Reshaping a minibinder against a Shimazuella GAF domain protein

The target, a GAF domain-containing protein from Shimazuella: MDKADLFDELRAEIGSVADGWKGNDAVLYEAVCQLVYDQVEEYKSVSIYLANHDHFKRKFHQGLDYLPEEIPFGETELSIAALRGGLSCHNDNTFIQLCIPFYYGHHLIGEIVIITEPSDNISDDDYTFFCEIASLLENKLQKYK

The starting binder, a 63-residue miniprotein: MEEIIKKLESLSDEEMLEMINNDERYKEYQEFIKAVVDSGDKEYIYQALQIKQRLDEVEELLN

Co-folded model of the target and the binder:
């Protein structure tokens, strides 16, 4: 299956879960991690970290452990994405790390974190897909206020 | 870098709002953020992120 077609199917499945969502954040986060990890073979880890005032805490995870469960602000690509206010990508020749922040209004709620191999063809399709998932999460998670 | 951080930390909410709404001041802030990212310095990145969270909170109150 073409990767763009795969992302179209993933959007539809995640959207279906979100349409049936009853306000339990854990169900939505878990579905995103599980569906993405199960269907995109090249992703070695799919996680959601939630932010507080001084660190990120991994609440949902599929795959191998590449990053700590708690990450202080100032460390890793998660902090760079949060500081820029948008998707950030880091390649250290061992792994590619994508971090995609999501917000309630202007307040950072958390980040989707993807680990994949440097040889993988990560492109604008991946970036667009995760930005769309982040937007879906933002629209469903309007309980900060 | 420390001087810029101390200045930004000292701003009142009203002063931050004025900075956000001033094209030249906001561009200077954006250049500061880029410099912090480029530095790779964990402490500067931590401090800048605290400033950004406060700036985001101030911007929210604009509504």
């Amino acid at each position: 299956m073409d990767k763009a077609d795969l992302f179209d199917e993933l959007r539809a499945e995640i959207g279906s879960v979100a349409d049936g969502w009853k306000g339990n954040d854990a169900v939505l986060y878990e579905a995103v991690c599980q569906l993405v990890y199960d269907q995109v073979e090249e992703y070695k880890s799919v996680s959601i970290y939630l932010a507080n005032h001084d660190h990120f805490k991994r609440k949902f995870h599929q795959g191998l452990d590449y990053l700590p469960e708690e990450i202080p602000f100032g460390e890793t690509e998660l902090s760079i994405a949060a500081l820029r206010g948008g998707l950030s990508c880091h390649n250290d020749n061992t792994f590619i790390q994508l971090c995609i922040p999501f917000y309630y209004g202007h307040h950072l709620i958390g980040e989707i974190v993807i680990i994949t191999e440097p040889s993988d063809n990560i492109s604008d399709d991946d970036y667009t897909f995760f930005c769309e998932i982040a937007s879906l999460l933002e629209n469903k998670l309007q309980k900060y206020k | 870098m420390e001087e810029i951080i101390k200045k930004l930390e000292s701003l009142s909410d009203e002063e931050m709002l004025e900075m956000i709404n001033n094209d030249e001041r906001y561009k200077e802030y954006q250049e500061f953020i880029k410099a912090v990212v480029d530095s790779g310095d964990k402490e500067y990145i931590y401090q800048a992120l605290q400033i950004k969270q406060r700036l985001d909170e101030v911007e929210e109150l604009l509504n």

The site on the target includes a helix carrying S79, A82 and L83, loops holding H53, F73 and G74, and a turn around H106 and H107. The binder lays its fourth helix across this surface, with help from I33 and V37 on its third. Every structure and outcome here is computed, not measured.

Each trial mutates the running best, initially the starting binder, and is compared with it. Mutations are always in the binder.

Q: Binder Y46 rests on target F73, K52 on L83 and E59 on H106. Could Y46N/K52V/E59A strengthen predicted binding?

A: No, predicted binding falls sharply, and the variant is dropped. It has no reliable pose. All three side chains get shorter, which may remove too much contact surface, but their effects cannot be separated.

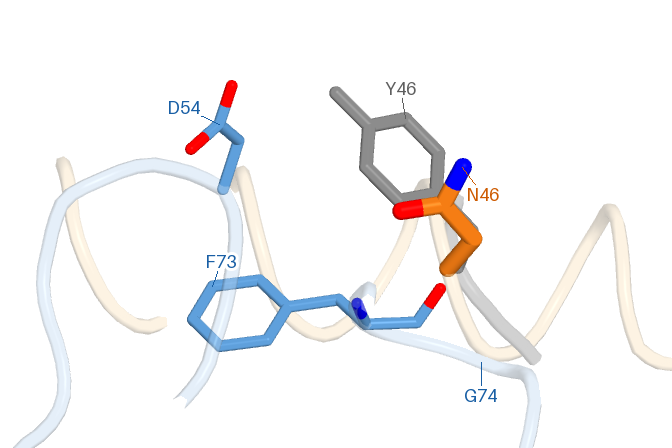
Y46N near target D54, F73 and G74, with the old side chain gray, the new one orange and the target's residues blue. Throughout, dashed lines are the polar contacts of just the one model drawn; some don't hold up in repeat predictions, and the text doesn't count them.

Q: Binder I45 sits against target G74. What consequence does I45K have?

A: Predicted binding becomes much weaker, so I45 stays. No convincing complex forms. Lysine brings charge and flexibility in place of a compact hydrophobic group, which may be costly with these particular neighbours, binder K42 and Y46.

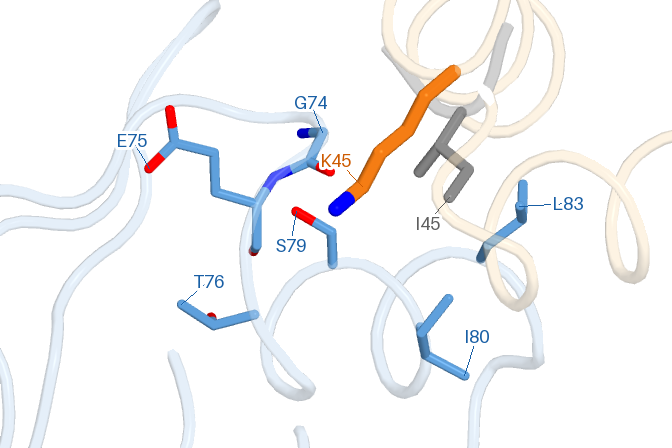
I45K laid onto the earlier design's pose, near target G74, S79, I80 and L83.

Q: Binder E60 touches target H106 and hydrogen-bonds to its backbone. Is the E60N variant a weaker or stronger partner?

A: Stronger, the prediction says, and it becomes the running best. N60 keeps both interactions. A short, neutral amide may suit this backbone better than a long acid, though the contacts themselves do not explain the gain.

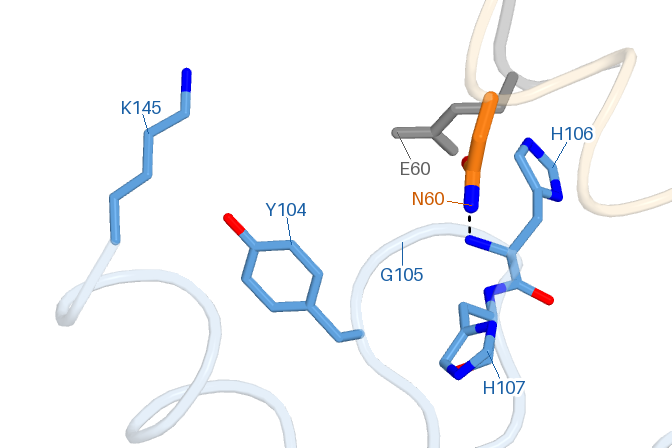
E60N beside target Y104, G105, H106 and H107.

Q: Binder K42 lies against target G74, and N60 bonds to the H106 backbone. How would you characterise K42R/N60M?

A: Unfavourable: modelled binding suffers, and neither mutation is kept. R42 only grazes G74, while M60 shifts to target Y104 and H107. Methionine's side chain cannot replace the backbone hydrogen bond, a plausible cost, although R42 may share the blame.

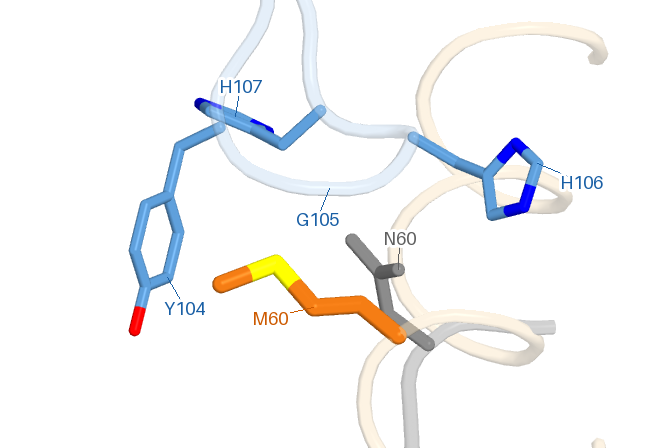
N60M beside target Y104, G105, H106 and H107.

Q: Binder E59 leans on target H106. In what direction, if any, would E59L move binding?

A: Upward, by prediction, and L59 joins N60 in the running best. Leucine still meets H106, and binder K42 picks up contact with target E75. A nonpolar side chain probably covers the histidine ring at less cost than a carboxylate, which prefers water.

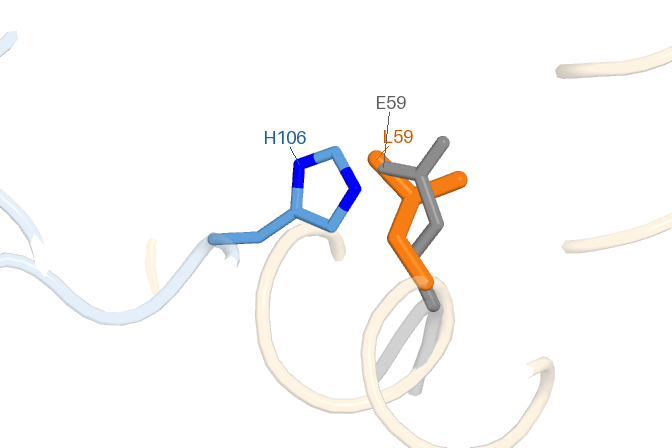
E59L next to target H106.

Q: Binder I45 touches target G74 and L83, Q50 bonds to the H53 backbone, and Q53 bonds to the N52 backbone while touching F73. Is I45V/Q50A/Q53W a gain, a loss or neutral?

A: A large predicted loss, and it is discarded. No dependable pose emerges. Alanine cannot make Q50's hydrogen bond and tryptophan may crowd the loops, but no single cause is isolated.

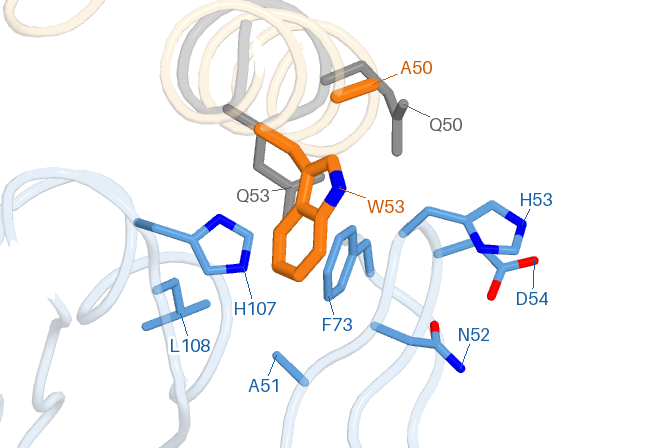
Q53W and Q50A near target N52, H53, D54 and F73.

Q: Binder Q50 and Q53 hold the backbone of target H53 and N52 respectively, and Q53 also meets F73. Could Q50R/Q53A boost modelled binding?

A: No, it is predicted to weaken binding, so both glutamines remain. R50 preserves the bond to H53, but A53 has no lasting contact with the target. That suggests position 53 needs enough length to reach F73, though arginine may carry its own cost.

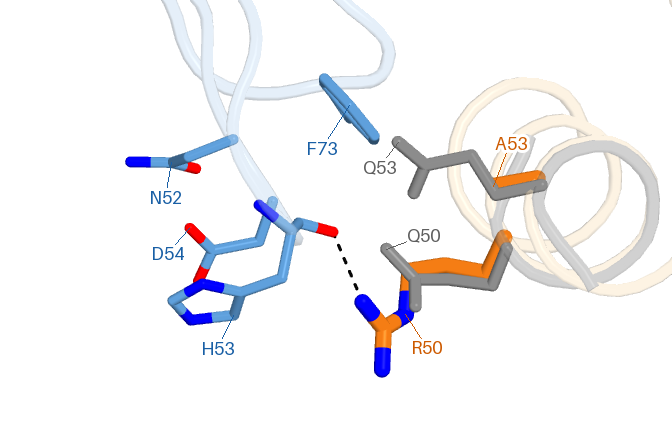
Q50R and Q53A near target N52, H53, D54 and F73.

Q: Binder D56 rests against target H106. What does D56G do to binding?

A: Essentially nothing in the prediction, and D56 stays. G56 only brushes H106 and H107. Binder K42 gains a salt bridge to target E75, Y46 reaches D54 and L49 reaches F56. Meanwhile binder Q53 lets go of N52 and F73, and E57 loses its hydrogen bond to H107. These shifts may cancel out.

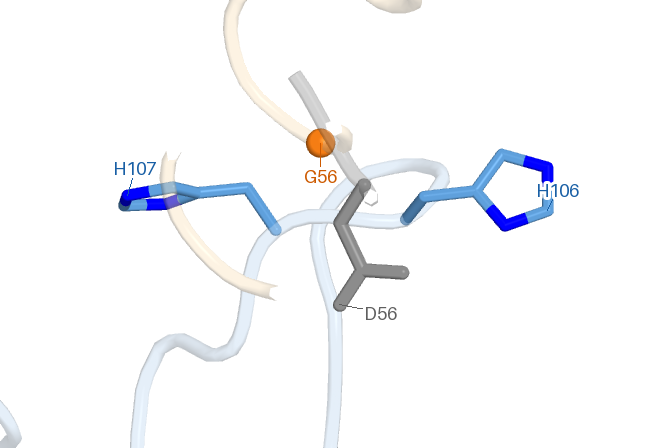
D56G beside target H106 and H107.

Q: Binder K42 touches target G74 and E75, A48 touches L83, and D56 touches H106. Does K42R/A48G/D56E make a weaker or stronger partner?

A: Weaker, the modelling suggests, and it is set aside. R42 forms a salt bridge with E75, E56 stays on H106, and binder K52 bonds to the backbone of A82 and L83. However, G48 nearly loses L83, and binder E57 loses its bond to H107. Glycine may also loosen the helix. New polar contacts do not guarantee a better design.

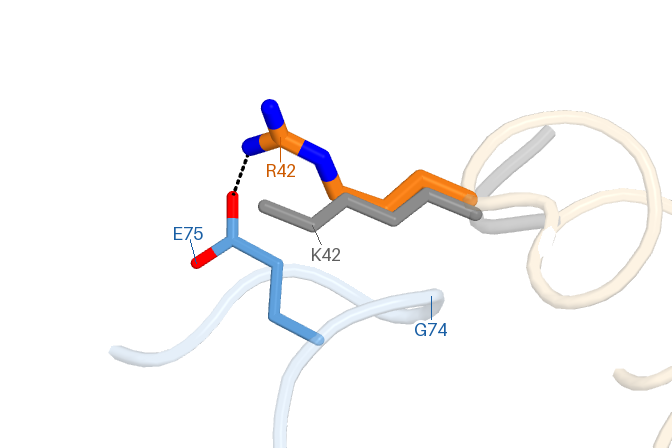
K42R near target G74 and E75.

Q: Binder K42 meets target G74 and E75, I45 meets G74 and L83, and Y46 meets F73. How would you describe the effect of K42P/I45K/Y46A?

A: Favourable: computed binding improves, and all three enter the running best. P42 only skims F73 and G74, K45 lies on G74 and L83, and A46 still touches F73. Binder L49 gains target F56, Q50 gains F73 and E57 settles against H107, while V37 leaves I80 and A48 slips from L83.

I45K was very damaging alone, so context matters. Perhaps removing K42 relieves repulsion between the lysines, or the small alanine lets the helix reseat against F73. Proline is also often tolerated near the start of a helix.

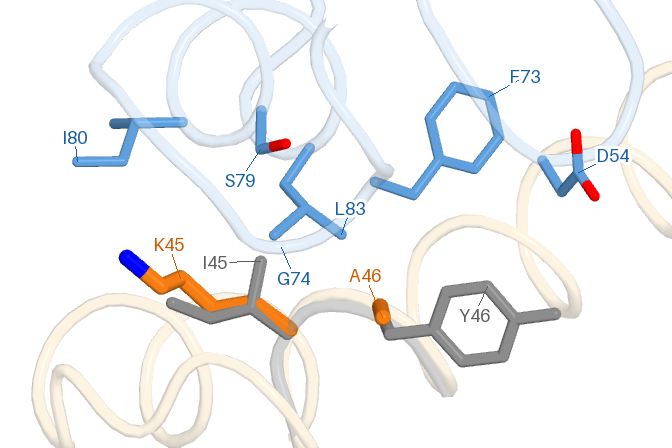
I45K and Y46A near target F73, G74, I80 and L83.

Q: Binder L49 nestles among target F56, F73, S79, A82 and L83, E57 bonds to H107, and L59 covers H106. Which way would L49F/E57S/L59S move binding?

A: Steeply downward in the prediction, so the running best stands. The variant cannot be placed with confidence. Phenylalanine may overfill the pocket that leucine occupies, and the serines may be too short to reach the histidines.

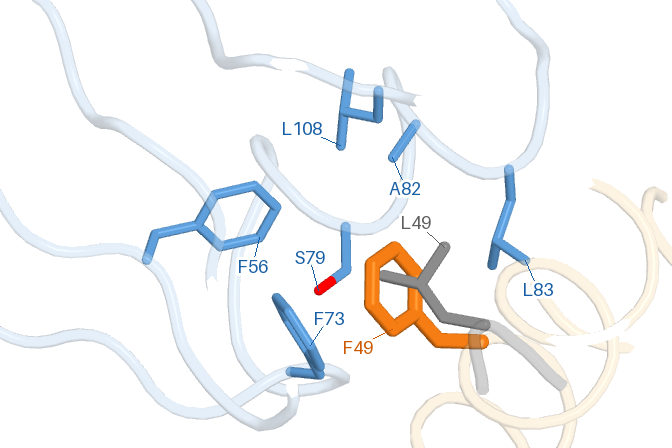
L49F among target F56, F73, S79, A82 and L83.

Q: Binder L49 fills that pocket, K52 lies along target L83, and Q53 contacts N52 and F73. Would you label L49K/K52G/Q53E a gain, a loss or neutral?

A: A heavy predicted loss, and nothing is carried forward. Again there is no trustworthy pose. Burying lysine in a largely hydrophobic pocket is a likely problem, although the glycine and the new acid could also contribute.

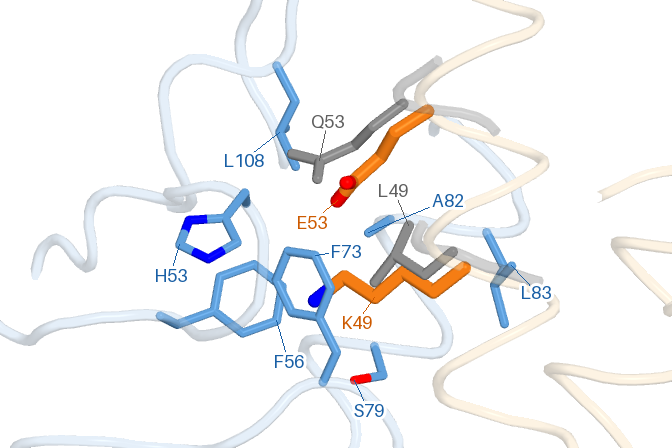
L49K and Q53E laid onto the earlier design's pose, near target H53, F56, F73 and L83.

Q: Binder D38, on the third helix, has no persistent contact with the target. Could D38E improve computed binding?

A: No, predicted binding stays about level, and D38 is retained. E38 does not engage the target either, as one might expect of a conservative swap away from the interface.

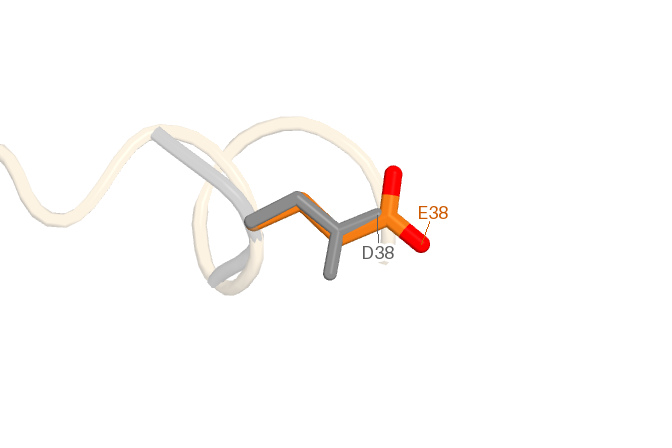
D38E, with no target residue close enough to be drawn.

Q: Binder K45 lies on target G74 and L83, and N60 bonds to the H106 backbone. What follows from K45M/N60L?

A: Modelled binding becomes far weaker, and the pair is dropped. M45 keeps the same partners and binder V37 reaches target R84, but L60 trades H106 for Y104. The hydrogen bonds from binder Q50 to H53 and E57 to H107 also vanish. As with M60, a nonpolar residue at 60 accompanies a loss, suggesting its backbone bond matters, though neither mutation was tested alone.

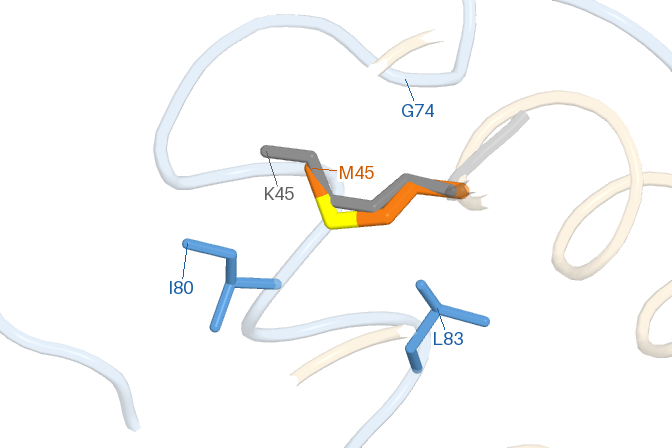
K45M near target G74, I80 and L83.

Q: Binder P42 skims target F73 and G74, A46 touches F73, and Q50 touches F73 while bonding to the H53 backbone. Is P42T/A46V/Q50L a weaker or stronger partner?

A: Much weaker, it is predicted, and it goes no further. No clear pose is found. Leucine cannot supply Q50's hydrogen bond, and valine, which favours helices less than alanine, may fit the reseated interface poorly.

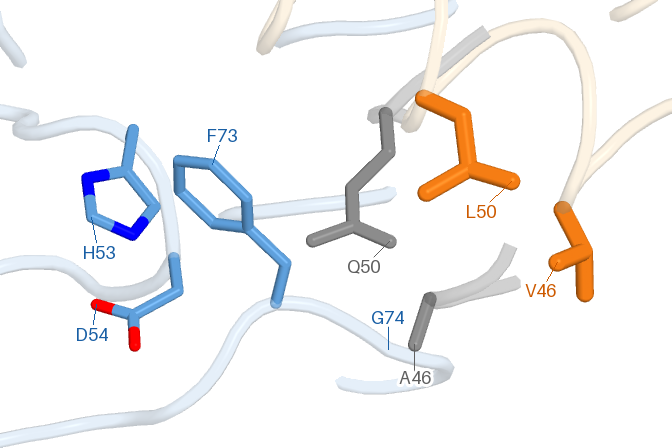
Q50L and A46V near target H53, D54, F73 and G74.

Q: Binder Q53 touches target F73 and bonds to the N52 backbone, while E57 touches and bonds to H107. How would you characterise Q53M/E57D?

A: Favourable: predicted binding improves, and this becomes the running best. M53 gives up the N52 bond but stays on F73, and the shorter D57 still bonds to H107. Binder K45 gains a hydrogen bond to the G74 backbone, and N60 gains contact with G105. Methionine plausibly suits the aromatic ring, but the credit belongs to the pair.

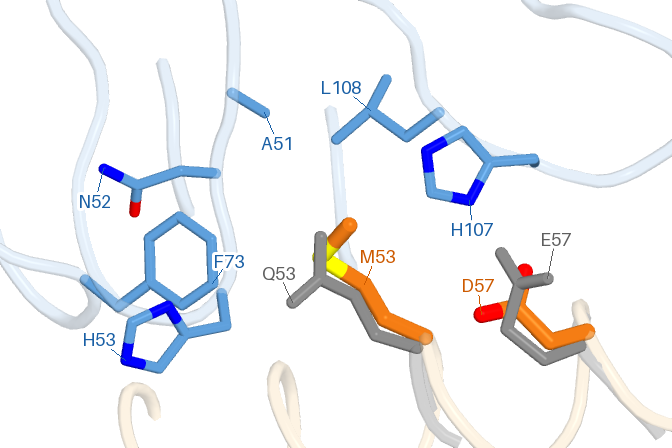
Q53M and E57D near target N52, H53, F73 and H107.

Q: Binder P42 lightly touches target F73 and G74, and A48 just grazes L83. Where would P42K/A48D move binding?

A: Far downward, by prediction, so both originals stay. The complex has no reliable pose. Aspartate would put a charge near hydrophobic L83, and K42 restores a positive charge close to binder K45. Either could be responsible.

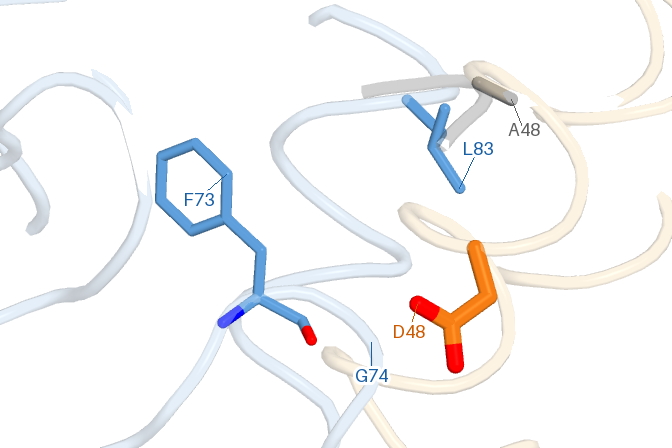
A48D laid onto the earlier design's pose, near target F73, G74 and L83.

Q: Binder A46 touches target F73, A48 sits at the edge of L83, and L59 covers H106. Is A46D/A48G/L59K a gain, a loss or neutral?

A: A large computed loss, and it is not kept. No pose is convincing. Charges arrive beside both target rings while glycine may weaken the helix, and their shares of the damage are unknown.

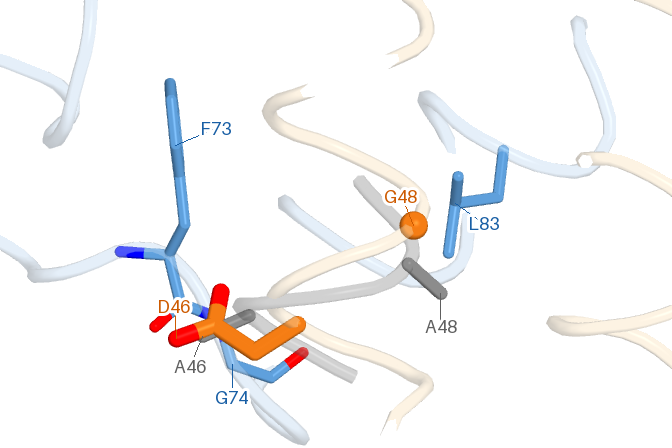
A46D and A48G near target F73, G74 and L83.

The overall best carries K42P/I45K/Y46A/Q53M/E57D/E59L/E60N. It has a confidently modelled interface and is predicted to bind far better than the starting design.

Its sequence: MEEIIKKLESLSDEEMLEMINNDERYKEYQEFIKAVVDSGDPEYKAQALQIKMRLDDVLNLLN

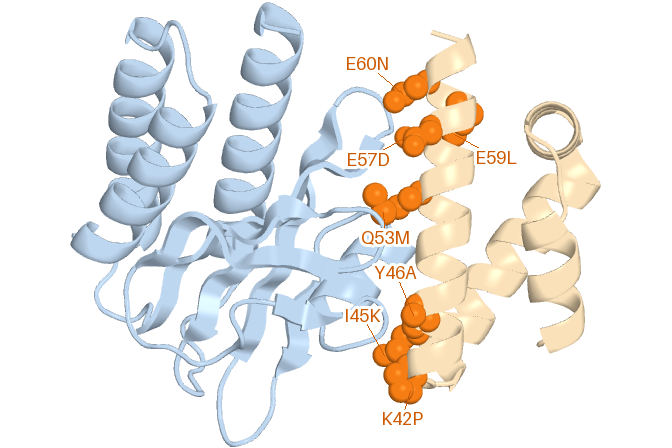
The final complex, with the target pale blue, the binder pale orange and side chains that differ from the start as orange spheres.

What does this target want from a binder? The predictions favour a hydrophobic centre, with leucine at binder position 49 in the pocket formed by target F56, F73, S79, A82 and L83. Around it, binder A46 and M53 meet F73, while I33, V37 and the long side chains of K45 and K52 cover L83. Lysine at 45 is favoured only in context, here alongside P42 and A46.

At the edges, they favour polar groups that reach the target's backbone: binder K45 to G74, Q50 to H53, and N60 to Y104 and H106. They also favour an acid at 57 bonding to H107 and leucine at 59 against H106. Positions 38 and 56 look more forgiving.

The predictions discourage bulkier or charged residues at 49, nonpolar ones at 50 and 60, shortening 53 to alanine, and glycine or aspartate at 48. Those warnings all come from combined mutations, so each is tentative.